# Side-chain replacements in a nanobody against an ester cyclase

The target is an ester cyclase from an Anaerolineales bacterium.

Target sequence: MSSEQNKQIVRRFVAAGINGVDLATFDELVAEDVDFDAPPGLPRSREGWKQNRLLLQSGFPDAYWAEESVIGEGDTVVWRGVMTGTHTGDFFGIPATGRQIAVTATSMLRVQDGKIVWQRMNSDDLGMMTQLGVVTLPM

Starting nanobody, numbered sequentially: EVKLVESGGGLVQPGGSLRLSCAASGSTLSFFIMGWYRQTPGKQRDLVADIIIVGITEYGDSVKGRFTISRDNTKNTVYLQMNSLKPEDTAVYYCYGHIFMLFDYWGQGTQVTVSS

A model of the two together, with the target as the first chain:
């Protein structure tokens, strides 16, 4: 598939699957044995990615991933954007803080035969934890 | 100060059972992961079992079907029910806890010995 087709697969996945929490979109666009960047304790699989998204939903019911840019080369797509949300529920064992966050993230994905098969992500995790007040940096 | 304290280790005959417990104290955050690793002298720590806060579990291949992990989130406690014990299960068992995105914690370990 072309790099432009691969970019559109990733953009559909983010819009419907991630932002829309449409689990059927995971079945359409993600390989069953996808090697995604799972938190420790969750399986690296399509079902594990659904579970990860639902755990995020629990902490941030209004979670939204705003696209800044998407580039593609061959089978590789790089998505960059900002995740926003309000921490009103349990987030992976962190009790609700009521705080709002904005966290930049860059995700590298590989698409084969119209399905996402691999993903690695870097995000501003320290920024997230400081915005939530869970971590305080020394001045 | 966050502490993980194991209990329930000891000596048992082959085919026997033990139940390990690990109580966590000193944290205002819940552990996303709690679990058990084991180590024999000269070897790396190996995963025995872990369980995340919503109950998803993982087991090492050699214990699957014989060991059962569970947790009580209200008590910050993780349990390991060890059935059908074999001499090769002999090890120091370490409690493990992970606070999401921040810290890993280890207990001091409890000896389990399976011998006739």
């Amino acid at each position: 598939m072309s790099s432009e087709q691969n970019k559109q697969i990733v953009r559909r996945f983010v819009a419907a699957g991630i932002n829309g929490v449409d689990l059927a979109t995971f079945d359409e666009l993600v390989a069953e044995d996808v090697d995604f960047d799972a938190p420790p304790g969750l399986p690296r699989s399509r079902e594990g990615w659904k579970q990860n998204r639902l755990l995020l939903q629990s902490g941030f019911p209004d979670a939204y991933w705003a696209e800044e840019s998407v580039i593609g080369e061959g089978d590789t797509v790089v998505w960059r954007g900002v995740m926003t949300g309000t921490h009103t529920g349990d987030f992976f064992g962190i009790p609700a803080t009521g705080r709002q966050i904005a966290v930049t993230a860059t995700s590298m994905l590989r698409v084969q035969d119209g399905k996402i098969v691999w993903q690695r992500m870097n995000s501003d995790d320290l920024g997230m934890m400081t915005q939530l007040g869970v971590v305080t940096l020394p001045m | 100060e966050v502490k993980l304290v194991e209990s329930g280790g000891g000596l048992v005959q082959p085919g026997g059972s033990l139940r390990l417990s690990c109580a966590a104290s000193g944290s205002t955050l819940s552990f996303f992961i709690m679990g058990w690793y084991r180590q024999t002298p000269g070897k790396q720590r190996d995963l025995v079992a872990d369980i995340i806060i919503v109950g998803i579990t993982e087991y090492g291949d050699s214990v699957k079907g014989r060991f059962t992990i569970s947790r009580d989130n209200t008590k910050n406690t993780v349990y390991l029910q060890m059935n059908s014990l074999k001499p090769e299960d002999t090890a120091v068992y370490y409690c493990y806890g992970h606070i999401f995105m921040l810290f890993d914690y280890w207990g001091q370990g409890t000896q389990v010995t399976v011998s006739s």

All structures and outcomes here are computed predictions, not experimental measurements.

## Candidate 1

Q: Give me a call on Phe100Tyr with Leu102Ile: keep, cut, or indifferent?

A: Cut; predicted binding worsens, and the starting design remains the parent. In CDR3, Tyr100 still lies against target Phe91 and Phe92, while Ile102 keeps target Met129 and Val134 but loses Val135. Branching nearer the backbone may fit this hydrophobic patch less well, though either replacement could be responsible.

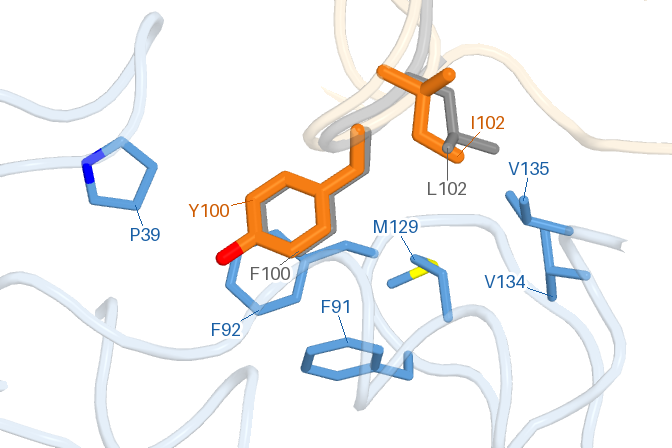
Phe100Tyr and Leu102Ile (old side chains gray, new orange) beside target Phe91, Phe92, Met129, Val134 and Val135 (blue). In every panel, a dashed line is a polar contact in that particular model; the text counts only contacts that most of the models share.

## Candidate 2

Q: Is Leu29Phe with Ile56Phe best classified as affinity-enhancing, affinity-reducing, or neutral?

A: Affinity-reducing, by prediction. CDR1 position 29 trades target Ile94 for Pro95 and Val134, and CDR2 position 56 adds target Leu42 and Pro43 to Gln51. Binder Leu102 loses target Val135, so the rings may gain their reach at the expense of existing packing.

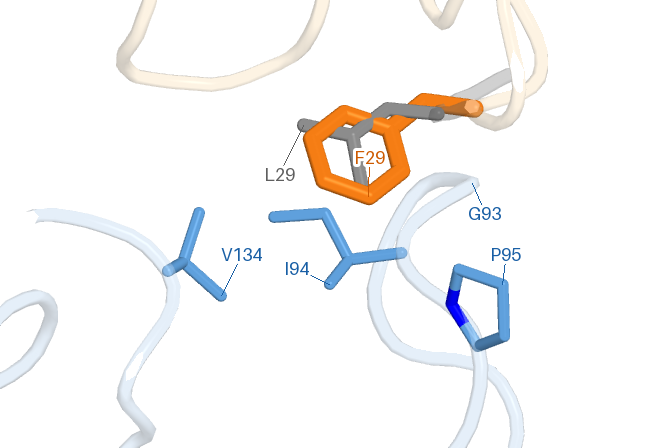
Leu29Phe beside target Ile94, Pro95 and Val134.

## Candidate 3

Q: With Val54Leu and Ile56His, does the binder become less sticky toward the target?

A: Yes, it is predicted to be far less sticky. In the parent's CDR2, Val54 meets target Leu55 and Ile56 meets target Gln51. The candidate has no reliable placement, so crowding by leucine or a mismatch with polar histidine is conjecture.

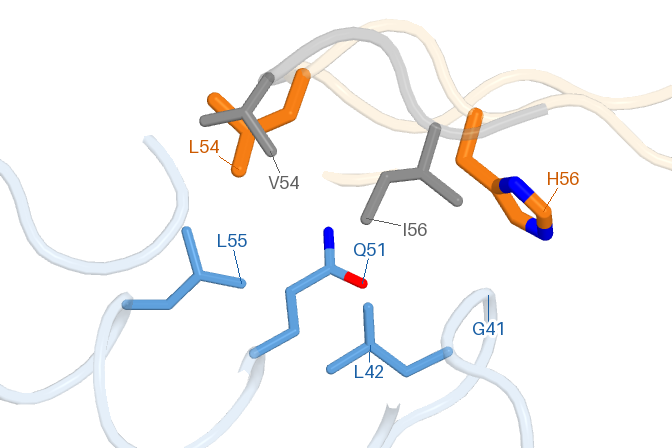
Val54Leu and Ile56His near target Gln51 and Leu55.

## Candidate 4

Q: Is it true that Val54Leu with Met101Tyr would leave binding unaffected?

A: No, modelled binding drops sharply. The parent's Val54 touches target Leu55, and its flexible CDR3 Met101 rests against the target's helical Asp125, Met128 and Met129. Larger side chains may not fit, but no dependable complex emerges to show this.

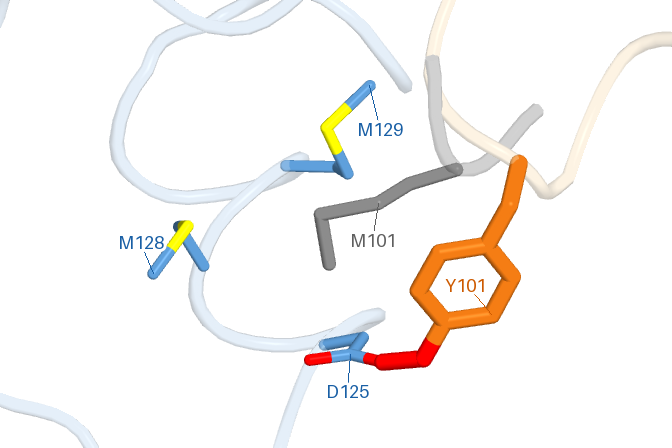
Met101Tyr near target Asp125, Met128 and Met129.

## Candidate 5

Q: Is Glu58Lys with Leu102Phe expected to be affinity-enhancing or affinity-reducing?

A: Expected to be reducing. CDR2 position 58 makes no lasting target contact with either charge. Binder Phe102 keeps target Val134 and Val135 but loses Met129, suggesting that a flat ring fits less well than leucine, although a charge effect remains possible.

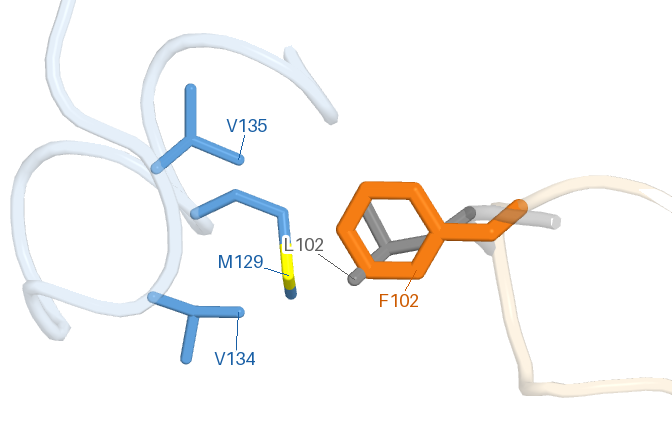
Leu102Phe beside target Met129, Val134 and Val135.

## Candidate 6

Q: What is your call on Ile52His with Phe100Tyr: keep, cut, or indifferent?

A: Cut; predicted binding worsens greatly. In the parent, Ile52 of CDR2 sits against target Gly41 and Leu42, and Phe100 against target Phe91 and Phe92. Histidine may be too polar for its site, but the candidate's placement is too uncertain to tell.

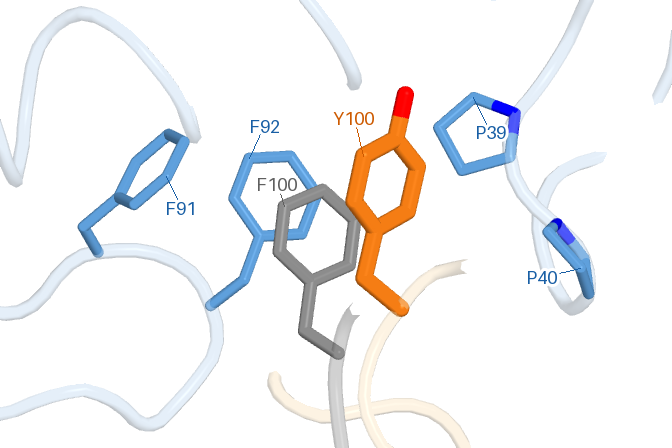
Phe100Tyr, overlaid on the parent's pose, near target Phe91 and Phe92.

## Candidate 7

Q: How would you classify Val54Ile with Leu102Gln: affinity-enhancing, affinity-reducing, or neutral?

A: Strongly affinity-reducing, as computed. Binder Ile54 preserves the contact with target Leu55, whereas Gln102 loses target Met129 and only grazes Val134 and Val135. A polar amide on this greasy patch is the likelier culprit, though it is not tested alone.

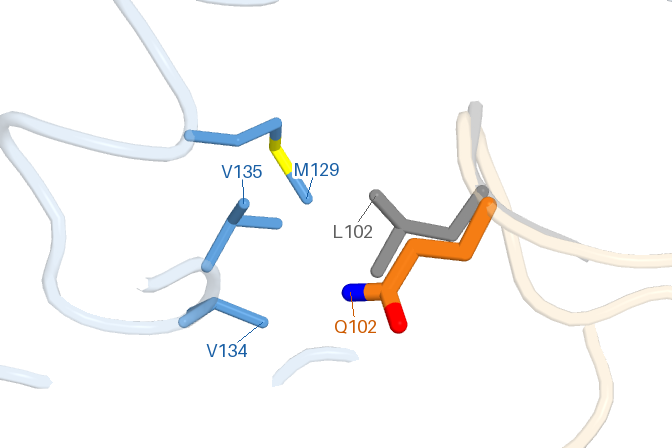
Leu102Gln beside target Met129, Val134 and Val135.

## Candidate 8

Q: Does Val54Ile with Leu102Val make the binder less sticky?

A: Yes, much less sticky in the prediction. Valine may be too short to span target Met129, Val134 and Val135 as the parent's Leu102 does, and Ile54 adds bulk where Val54 meets target Leu55. Without a trustworthy bound structure, the cause stays open.

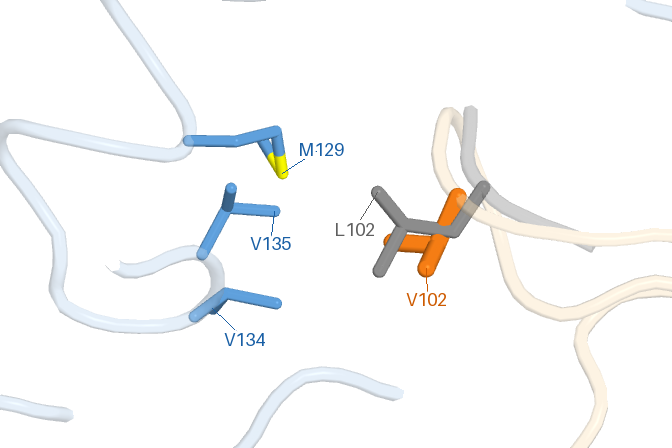
Leu102Val near target Met129, Val134 and Val135.

## Candidate 9

Q: Would Phe32Trp with Leu102Lys leave binding unaffected?

A: No, predicted binding falls steeply, and the binder finds no convincing position. Tryptophan enlarges the CDR1 ring that meets target Phe92 in the parent, while lysine brings a charge to the site facing target Met129, Val134 and Val135. Either could disrupt hydrophobic packing.

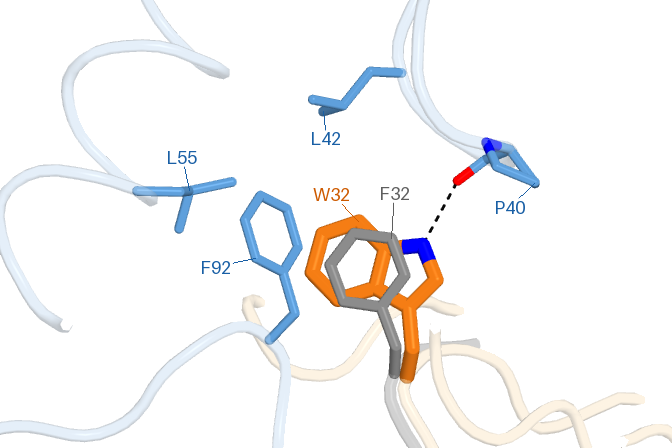
Phe32Trp near target Pro40, Leu42, Leu55 and Phe92.

## Candidate 10

Q: Should Ile56Tyr with Met101Tyr be expected to enhance or reduce affinity?

A: Expected to reduce it greatly. Bulky rings replace the side chains facing target Gln51 and target Asp125, Met128 and Met129, respectively. As in candidate 4, the bound arrangement is unresolved, which casts suspicion on the shared Met101Tyr without isolating it.

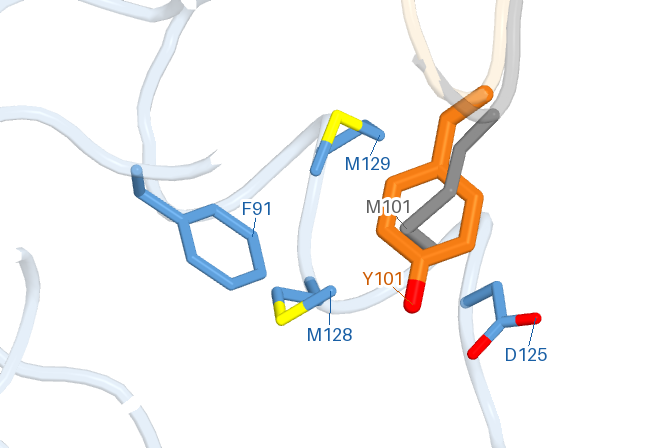
Met101Tyr near target Phe91, Asp125, Met128 and Met129.

## Candidate 11

Q: Give me a call on Phe32Lys with Phe100Val: keep, cut, or indifferent?

A: Cut; modelled binding is far worse. Both parent rings touch target Phe92, and Phe100 also touches target Phe91. A charged chain and a small one probably dismantle this aromatic cluster, though the new contacts cannot be reliably assigned.

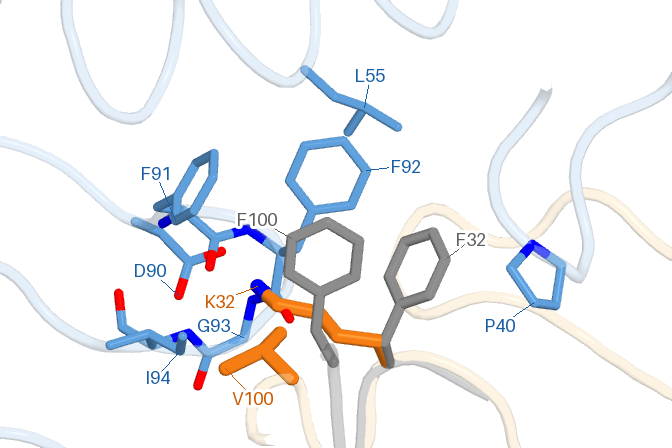
Phe32Lys and Phe100Val, overlaid on the parent's pose, near target Phe91 and Phe92.

## Candidate 12

Q: Is Ile33Leu with Met101Leu best classified as affinity-enhancing, affinity-reducing, or neutral?

A: Affinity-enhancing, by prediction, and this candidate becomes the parent. Leu33 in CDR1 keeps target Pro40, and Leu101 keeps target Asp125 and Met129 while releasing Met128. Binder Phe32 gains target Pro39. Reshaping nonpolar side chains may let the loops settle more snugly, but neither replacement can take sole credit.

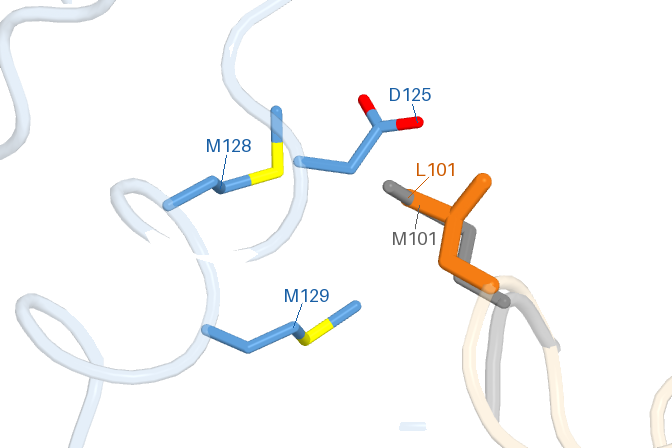
Met101Leu beside target Asp125, Met128 and Met129.

## Candidate 13

Q: With Leu29Tyr and Phe100Tyr, does the binder become less sticky?

A: No, it is predicted to become stickier, and both replacements join the parent. Tyr29 retains target Ile94, which Phe29 loses in candidate 2, and adds Pro95 and Val134. Tyr100 keeps target Phe91 and Phe92 but gives up the Pro39 contact that Phe100 has at this stage. Broader packing at position 29 plausibly helps, though the two effects are not separated.

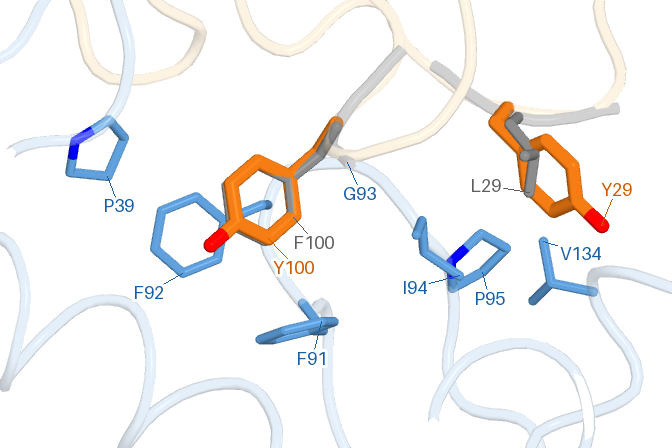
Leu29Tyr and Phe100Tyr beside target Phe91, Phe92, Ile94, Pro95 and Val134.

## Candidate 14

Q: Is it true that Ile56Phe with Leu101Arg would leave binding unaffected?

A: No, computed binding drops sharply. Phe56 loses target Gln51. Arg101 hydrogen-bonds to the backbone of target Asp37 and touches Pro39 and Asp125, but leaves Met129. The binder shifts, gaining contacts around target Pro40 while its Ser30, Ile52 and Val54 lose packing with target Gly93, Leu42 and Leu55, respectively. The new bond apparently cannot compensate.

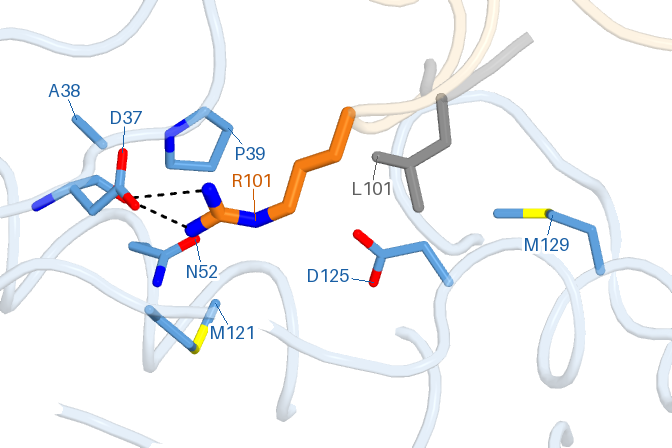
Leu101Arg beside target Asp37, Pro39, Asp125 and Met129.

## Candidate 15

Q: Is Leu101Arg with Leu102Ile expected to be affinity-enhancing or affinity-reducing?

A: Expected to be strongly reducing. Arg101 again exchanges target Met129 for Pro39 and the Asp37 backbone, while Ile102 swaps target Val134 for Asp125. The binder moves, and its Tyr29, Ser30 and Ile52 lose packing with target Pro95, Gly93 and Leu42, respectively, suggesting that CDR3 changes can unsettle the other loops.

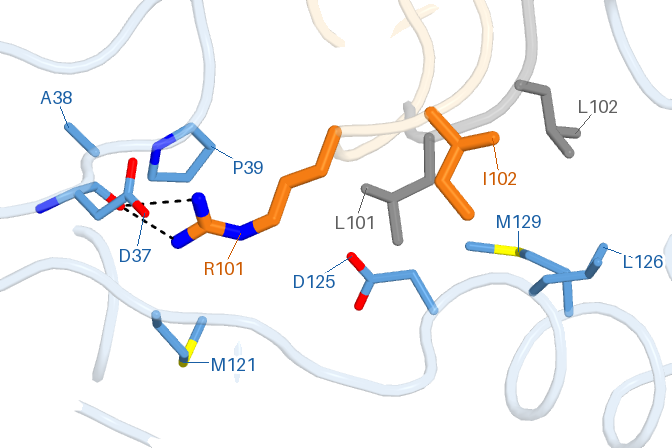
Leu101Arg and Leu102Ile beside target Asp37, Pro39, Asp125 and Met129.

## Candidate 16

Q: What is your call on Ser30Lys with Leu101Arg: keep, cut, or indifferent?

A: Cut; predicted binding worsens greatly. Lys30 in CDR1 keeps the backbone-to-backbone hydrogen bond with target Gly93, which does not use the side chain. Arg101 again reaches target Asp37 and leaves Met129. Despite new contacts elsewhere in CDR3, binder Ile52 and Val54 lose target Leu42 and Leu55, which may explain the decline.

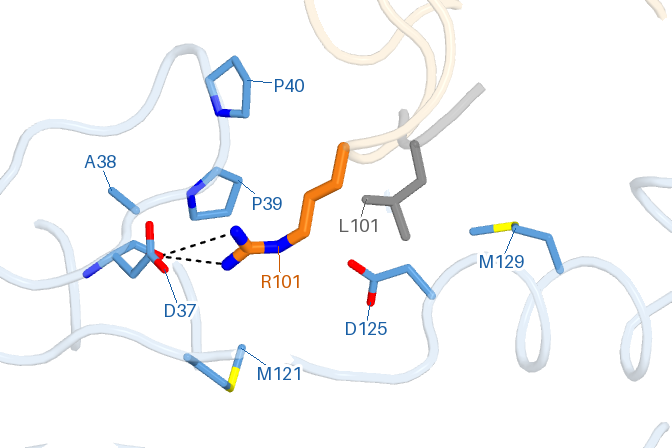
Leu101Arg beside target Asp37, Pro39, Pro40, Asp125 and Met129.

## Candidate 17

Q: How would you classify Ile99Val with Leu101Arg: affinity-enhancing, affinity-reducing, or neutral?

A: Affinity-reducing, as modelled. CDR3 position 99 has no stable target contact before or after. Arg101 again bonds to target Asp37 and leaves Met129; contacts form around target Pro40, but binder Tyr29 and Ile52 lose target Pro95 and Leu42. Every Arg101 candidate fares worse and loses that Ile52 contact, implicating arginine despite the nearby target aspartates.

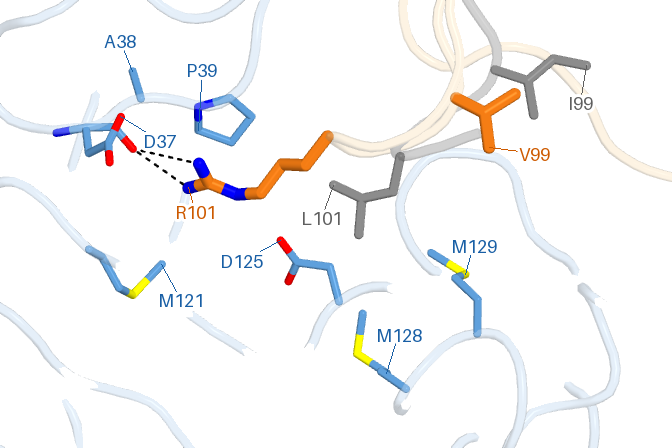
Ile99Val and Leu101Arg with target Asp37, Pro39, Asp125 and Met129.

## What this target wants

Candidate 13 is the best design overall, carrying Leu29Tyr, Ile33Leu, Phe100Tyr and Met101Leu. It is predicted to bind far better than the start, with a confidently modelled interface.

Final sequence: EVKLVESGGGLVQPGGSLRLSCAASGSTYSFFLMGWYRQTPGKQRDLVADIIIVGITEYGDSVKGRFTISRDNTKNTVYLQMNSLKPEDTAVYYCYGHIYLLFDYWGQGTQVTVSS

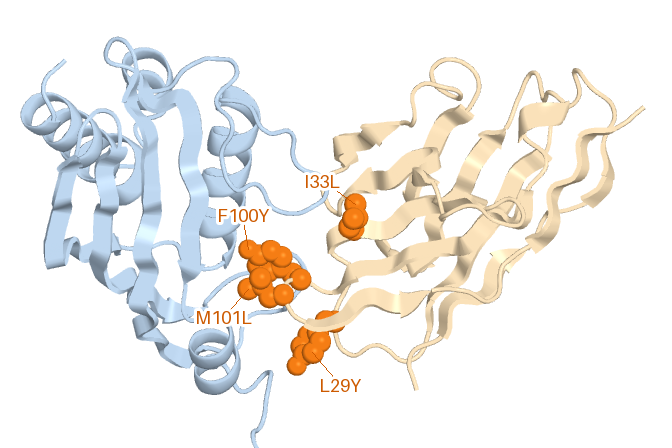
The final complex, with the target pale blue, the binder pale orange and the replaced side chains as orange spheres.

The predictions favor a largely hydrophobic interface. Binder aromatics at 32 and 100 gather around target Phe92, and Tyr29 spans target Ile94, Pro95 and Val134, next to the backbone hydrogen bond from Ser30 to target Gly93.

Elsewhere they favor aliphatic side chains: leucine at 33 against target Pro40, at 101 against target Asp125 and Met129, and at 102 against target Met129 and Val134. In CDR2, they favor keeping Ile52, Val54 and Ile56 against target Leu42, Leu55 and Gln51, respectively.

Because replacements come in pairs, single-position lessons are inferences. The predictions argue most consistently against arginine or tyrosine at 101, replacing Leu102, enlarging Val54, putting rings at 56, and trading established packing for a new hydrogen bond.